Side-chain replacements in a minibinder against Cas2

The target is the CRISPR-associated protein Cas2 from Bacillus.

Target sequence: MEPNKIYLFTFHCSRKEKWTIDCINERMTKLYNIKKVHNHSFLIKTTEDINILEKYLMACFDRSDTYFLVDISDQKSKFQHIEDGNISGWIENI

Starting minibinder sequence: DAEVRFPQYVERALHAAEQRRPAELRETLAEFAADFPGSPRAQALVARLGRMTLDEVARSLRRQRRDYLQRAFPGLVKPQ

The predicted pose of the binder on its target:
């Protein structure tokens, strides 16, 4: 049984921001366990490797876009008023 | 690189079709063909999509994407 990892995913769009946000939101609906931080930032729980997750998300971006994806499973976190509520319980429940 | 760009073109083309933007679709298909000049598969796909209505393009690409996502990301993506 593979343990869950928690990833922080953030991105920036230079041109087609609404399209990219919509594409990412749709891709997020297909995942089992996510929390939206804001339009450009998500927390993702999955047993899958970071390379597989990146490949899944990359389809929404063009050459002018940037993104950052990091495994934060064993990291302490601080936050304020995340839109997707109950984030503390979700983070702690790996 | 090509593994990433091919799905990006599919998403762009699907979005253009769903948004009823035929000029954007044509531009996307032209860029797709230009970016894969030595790929018979890409050339054939672009040609086929170019002969379709916007609704047919959307249906075809949704099916292809669904099948691809299930095959490529079985542990990540929920069953459809």

Every structure and every effect on binding described here came from computation, and none from experiment.

The first step replaced the binder's Glu11 with glutamine (E11Q), and predicted affinity fell. In helix 1, Glu11 had rested against the target's Cys23 and Ala59 and formed a salt bridge with its Arg27. Gln11 touched Trp19 and Cys23 and reached Arg27 only through a hydrogen bond. Glutamine has nearly the shape of glutamate but no charge, so the weaker attraction to arginine was a likely cause. The starting design remained the reference, the design on which each step was built and against which it was judged.

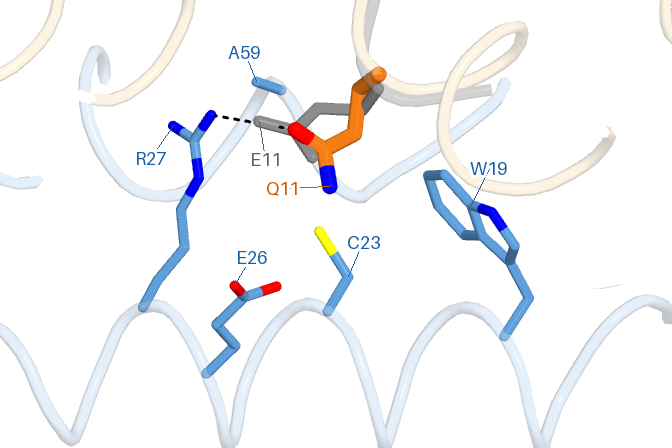
E11Q near target Trp19, Cys23, Arg27 and Ala59, with the old side chain gray, the new one orange and the target's residues blue. Here and below, any dashes link polar atoms that lie close in one sampled model; the text follows the consensus of the predictions, so the two can differ.

The next step, R65K/V77D, gave a predicted loss. In binder helix 4, Lys65 kept the salt bridge that arginine had made with target Glu26, but lay close to the like-charged Arg27. In the loop after that helix, Asp77 traded valine's contact with target Tyr56 for a salt bridge with Lys30. Binder Leu69 and Leu76 also lost some packing. Repulsion and reduced nonpolar contact may have outweighed the new charge pair, though the two replacements could not be judged separately.

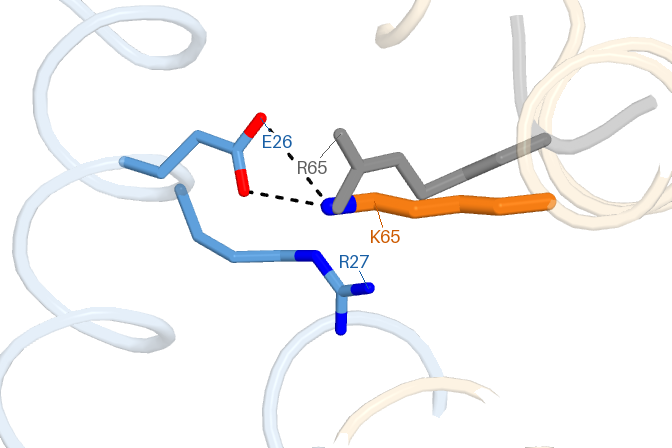
R65K with target Glu26 and Arg27.

With E3H/F73L, predicted affinity was much lower, and the model could not place the binder reliably. Binder Glu3 had formed a salt bridge with target Lys55, while Phe73, in the loop, had lain against Ile52, Lys55 and Tyr56. Histidine lacks the negative charge and leucine lacks the broad aromatic face, so either could have contributed.

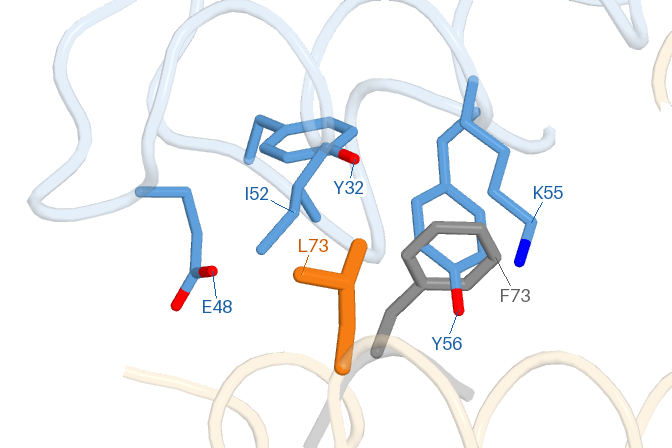
F73L with target Ile52, Lys55 and Tyr56.

R65Q/L76I was predicted to diminish binding. The neutral Gln65 gave up the salt bridge to target Glu26 and only grazed Arg27, although binder Arg62 took over the pairing with Glu26. Leu76 had nestled among target Leu31, Thr46, Glu48, Leu53 and Tyr56, and Ile76 no longer reached Thr46 or Leu53. Isoleucine branches nearer the backbone and may fill this site less well. The binder's Glu3 also lost its hold on Lys55, so no single cause stood out.

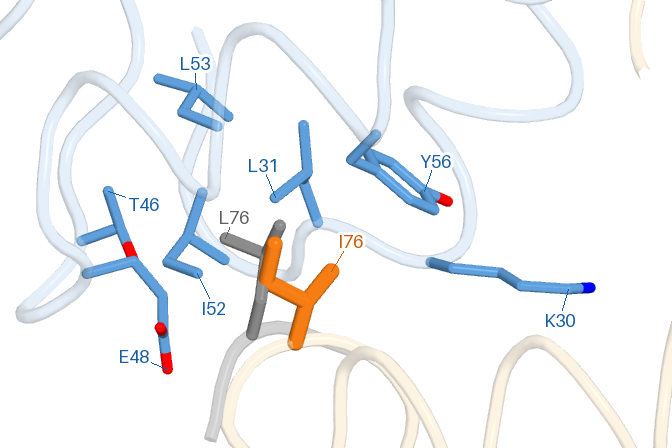
L76I with target Leu31, Thr46, Glu48, Leu53 and Tyr56.

Pairing the earlier glutamine with a loop replacement, E11Q/L76H, also lowered predicted affinity. The binder was modelled in a different pose, in which Gln11 met target Leu31 and Tyr32, and His76 met Trp19 and Cys23. The two positions had roughly swapped patches. A polar histidine may be poorly suited to leucine's largely nonpolar site, but after such a rearrangement a residue-by-residue comparison said little.

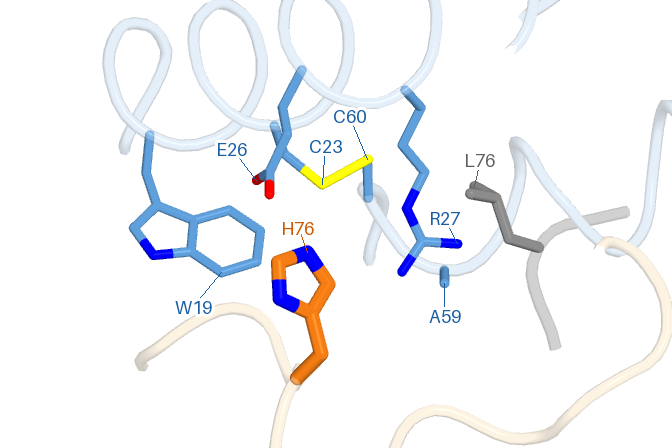
L76H with target Trp19 and Cys23, the old binder laid onto the new pose.

L69N, in binder helix 4, produced a large predicted gain. Leu69 had pressed against target Lys30 and Tyr56, whereas Asn69 only brushed Arg27 and Tyr56. Binder Glu3 lost its packing against Lys55 but kept that salt bridge, and Arg65 lost its salt bridge with Glu26. These contacts did not explain the gain. One possibility is that a smaller, polar side chain sat more comfortably near the target's charged residues. The L69N design became the reference.

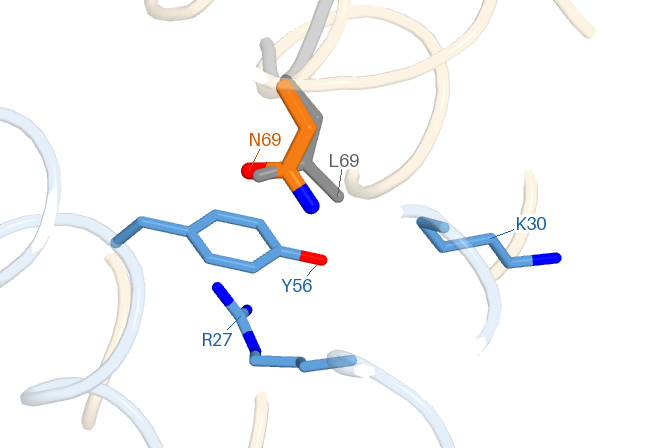
L69N with target Arg27, Lys30 and Tyr56.

Predicted affinity fell sharply with E11K/V77E, and no dependable complex emerged. Lysine put a positive charge where binder Glu11 had paired with target Arg27, and glutamate put a negative one where Val77 had leaned on Tyr56. Repulsion from Arg27 would agree with the E11Q result, but an acid at position 77 had also been part of an earlier predicted loss.

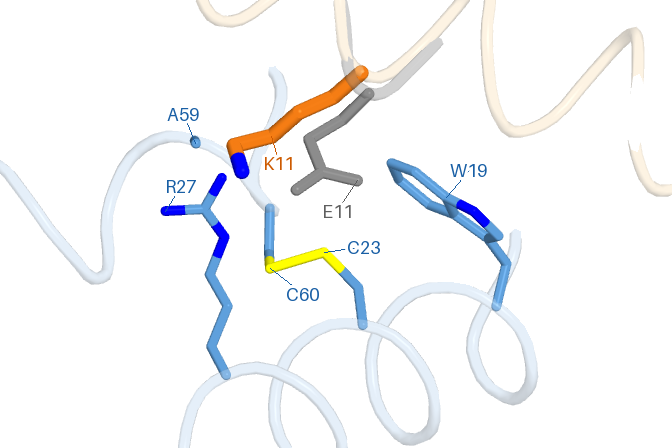
E11K with target Trp19, Cys23, Arg27 and Ala59, the variant laid onto the earlier design's pose.

E3R/R12Y, both in binder helix 1, was predicted to be deleterious. Tyr12 lay against target Trp19, which Arg12 had only skimmed in the reference, and made a hydrogen bond to the backbone of Phe61. Arg3 still touched target Lys55 but could not keep glutamate's salt bridge, and another bridge, from binder Glu24 to target Lys16, disappeared. The charge reversal may have cost more than the tyrosine offered.

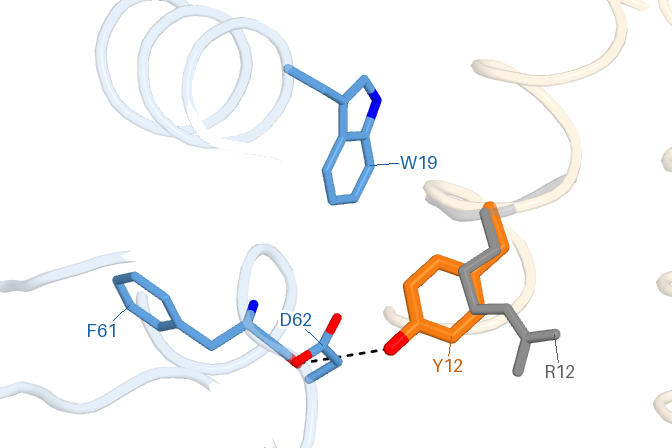
R12Y with target Trp19, Phe61 and Asp62.

F73S led to a large predicted loss and left the binder's placement uncertain. Serine is small and polar, and could hardly cover the surface of target Ile52, Lys55 and Tyr56 as phenylalanine had. Made alone, this replacement showed how much the modelled interface depended on position 73.

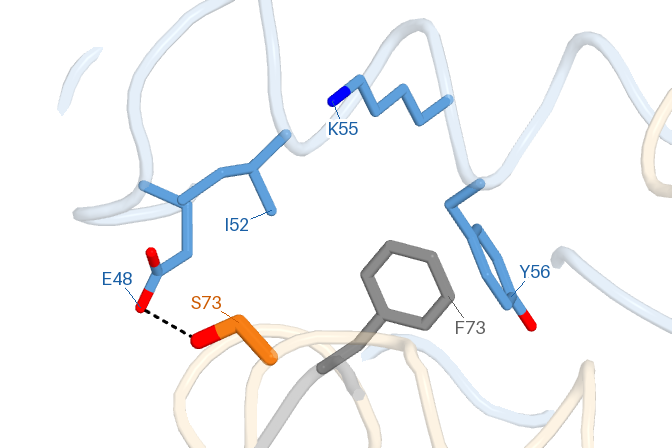
F73S with target Ile52, Lys55 and Tyr56.

After K78L, predicted affinity was far lower, again without a trustworthy pose. In the binder's loop, Lys78 had made a hydrogen bond to the backbone of target Thr29 and a backbone-to-backbone bond with Lys30, while lying along Lys30, Leu31 and Tyr32. Leucine keeps the backbone groups and offers nonpolar surface, but lacks lysine's reach and amino tip, which probably helped to fasten the loop.

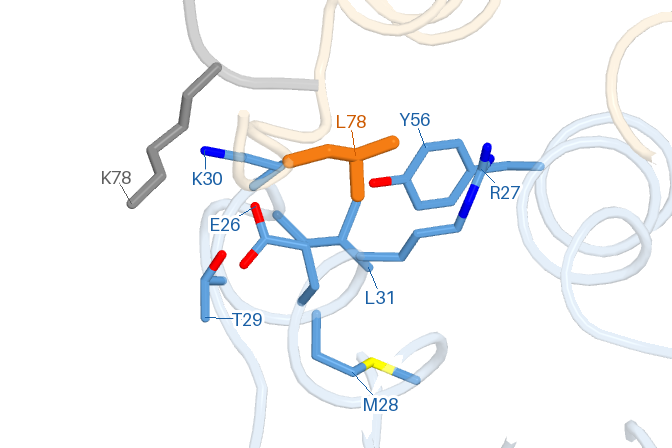
K78L with target Thr29, Lys30 and Leu31, the variant laid onto the earlier design's pose.

F73W was predicted to diminish binding greatly. Trp73 touched the same target residues as phenylalanine, Ile52, Lys55 and Tyr56, and binder Glu3 regained its packing against Lys55. The contacts therefore offered no explanation. Taken with the serine result, the loss suggested a site sensitive to size and shape, where an aromatic ring alone was not enough.

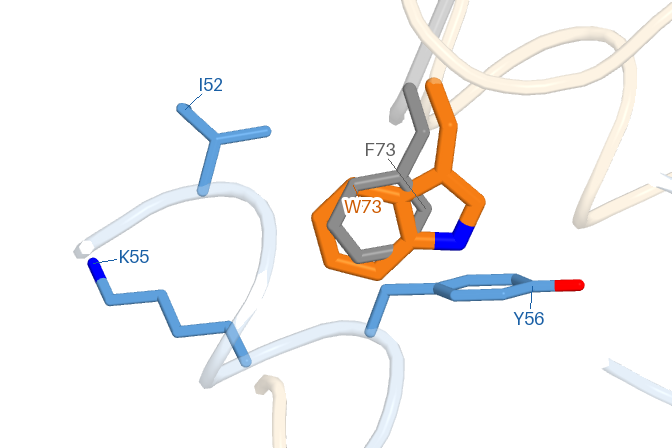
F73W with target Ile52, Lys55 and Tyr56.

For L76Y/P79V, the outcome was a steep fall in predicted affinity, with no well-defined binding mode. Tyrosine is larger and more polar than binder Leu76 and may not have fitted between target Leu31, Leu53 and Tyr56. Binder Pro79 had made only slight contact with target Tyr32, but proline restricts the backbone, so valine could also have loosened the loop.

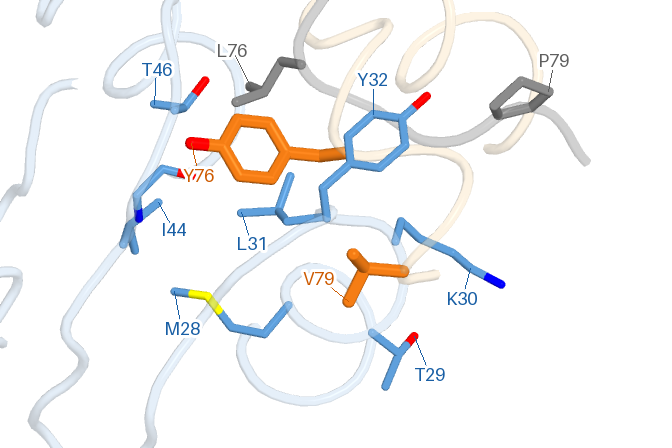
L76Y/P79V with target Lys30, Leu31, Tyr32 and Thr46, the variant laid onto the earlier design's pose.

E3Y/L76F was predicted to be strongly deleterious, and the model again failed to settle on a complex. Tyr3 removed the charge that had paired with target Lys55, and Phe76 brought a rigid ring to the site around Leu31 and Leu53. Isoleucine, histidine, tyrosine and phenylalanine at position 76 had now all accompanied predicted losses. That pointed to a preference for leucine, although each had come with a second replacement.

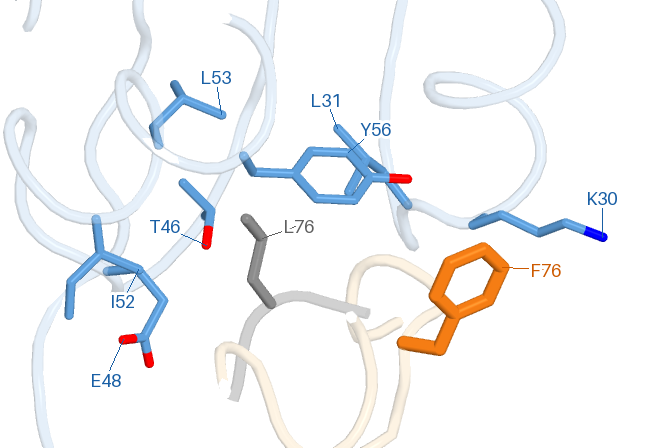
L76F with target Leu31, Thr46, Leu53 and Tyr56, the variant laid onto the earlier design's pose.

P7V left predicted affinity essentially unchanged. In binder helix 1, Pro7 had just grazed target Ala59, and Val7 lightly touched both Ala59 and Arg27. The salt bridge from binder Arg65 to target Glu26 returned, while that from Glu24 to target Lys16 was lost. Position 7 seemed peripheral enough to tolerate the change, and the reference kept its proline.

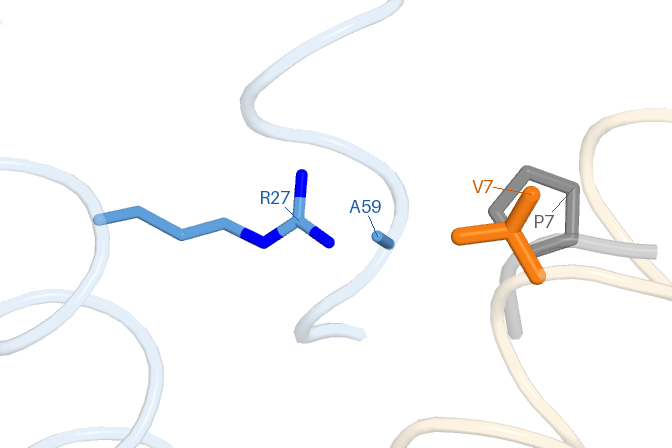
P7V with target Arg27 and Ala59.

H15P brought a large predicted loss. Binder His15 had both rested against target Trp19 and formed a hydrogen bond with it, and Pro15 kept only the packing. The bridge from binder Glu24 to target Lys16 went too, while binder Gln80 gained contact with Lys30. Proline also lacks the backbone hydrogen that a helix needs, so distortion of helix 1 may have added to the cost of the missing bond.

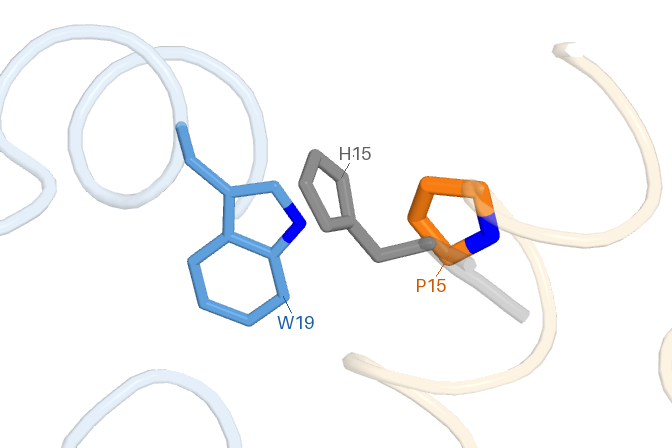
H15P with target Trp19.

With K78Y, predicted affinity dropped a long way, and the binder's position could not be assigned with confidence. Tyrosine can donate a hydrogen bond, but its stiff ring presumably could not follow lysine's path along target Lys30, Leu31 and Tyr32 or meet the Thr29 backbone in the same way. Like leucine, it also removed the positive charge.

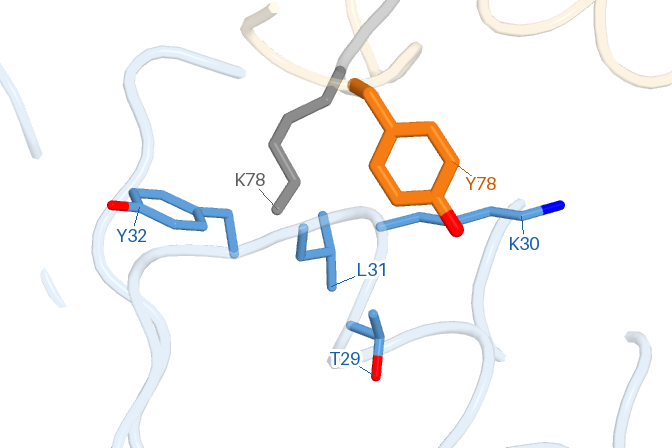
K78Y with target Thr29, Lys30, Leu31 and Tyr32.

N69Y/F73L gave much lower predicted affinity and no reliable pose. Tyrosine added bulk where the small binder Asn69 had skirted target Arg27 and Tyr56, while leucine removed the ring that had covered Ile52, Lys55 and Tyr56. Both ran against the preferences suggested by earlier single replacements, but their shares of the loss could not be separated.

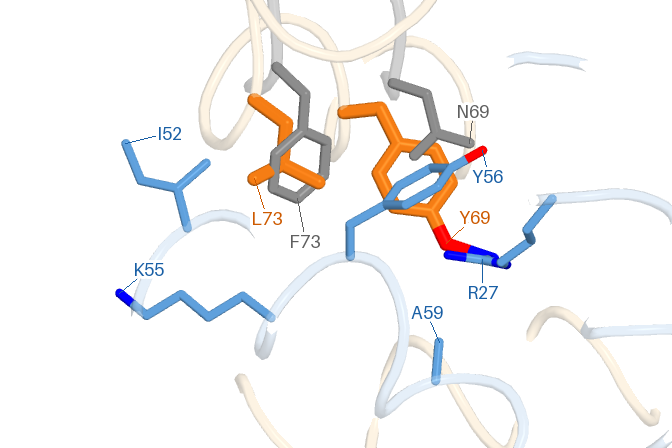
N69Y/F73L with target Arg27, Ile52, Lys55 and Tyr56.

P7M/Q64Y was predicted to boost binding. Binder Met7 lightly touched target Arg27 and Ala59, much as valine had, and Tyr64 in helix 4, like the glutamine before it, made no lasting contact with Cas2. Binder Asp1 took over from Glu3 in the salt bridge with target Lys55, and Val4 gained contact with that lysine. Arg65 paired with target Glu26 again, while the bridge from Glu24 to target Lys16 was lost. The benefit may have been indirect, through the seating of the helices, and could not be credited to either replacement alone. Both were carried forward.

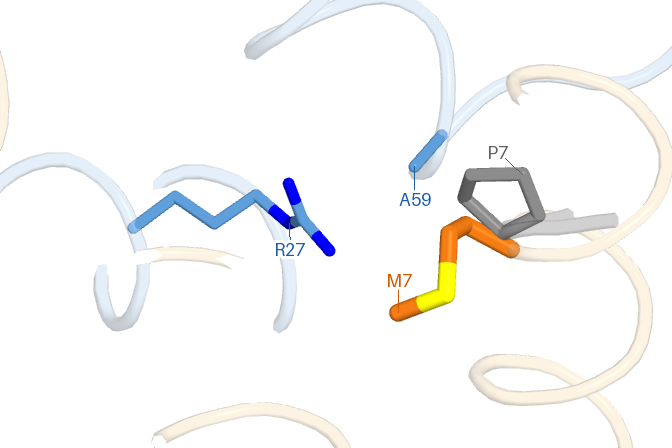
P7M with target Arg27 and Ala59.

The best design overall was thus P7M/Q64Y/L69N, with a confidently modelled interface and much higher predicted affinity than the starting design.

Its sequence: DAEVRFMQYVERALHAAEQRRPAELRETLAEFAADFPGSPRAQALVARLGRMTLDEVARSLRRYRRDYNQRAFPGLVKPQ

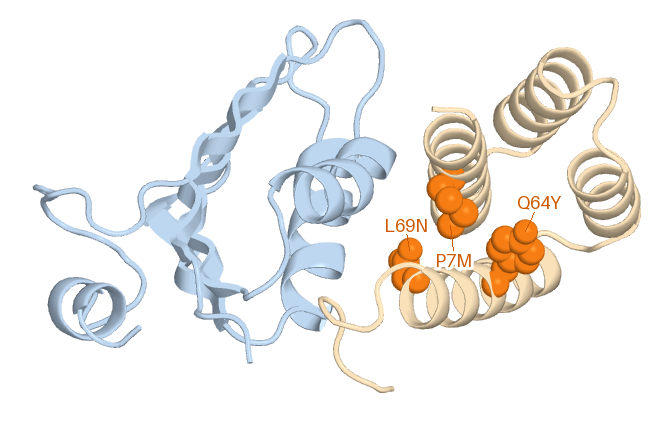
The whole final complex, with the target pale blue, the binder pale orange and the side chains that differ from the start shown as orange spheres.

For this surface of Cas2, the predictions favor a closely fitted binder loop. Phe73 covered target Ile52, Lys55 and Tyr56, Leu76 filled the site beside Leu31 and Leu53, Val77 rested on Tyr56, and Lys78 bonded to the backbone at Thr29 and Lys30. Single replacements supported keeping phenylalanine at 73 and lysine at 78, while the case for Leu76 and Val77 rested on paired ones.

In binder helix 1, the predictions favor an acid at position 11 facing target Arg27, histidine at 15 against Trp19 and, less certainly, an acid near the N-terminus facing Lys55. Val4 against target Met58 and Gln8, bonded to the backbone of Met58 and Phe61, were also part of the final interface but were never varied. In helix 4, the small, polar asparagine was strongly favored over leucine at 69, and Met7 with Tyr64 helped as a pair. Arg65 faced target Glu26, though that salt bridge appeared dispensable.

The predictions argue against removing or reversing the charge at binder position 11, putting proline at 15, shrinking or enlarging Phe73, and exchanging Lys78 for a nonpolar or aromatic residue. More tentatively, they disfavor rings at 76 and acids at 77. The predicted gains came from positions that ended with little or no direct contact, while the closely fitted residues stayed as they were.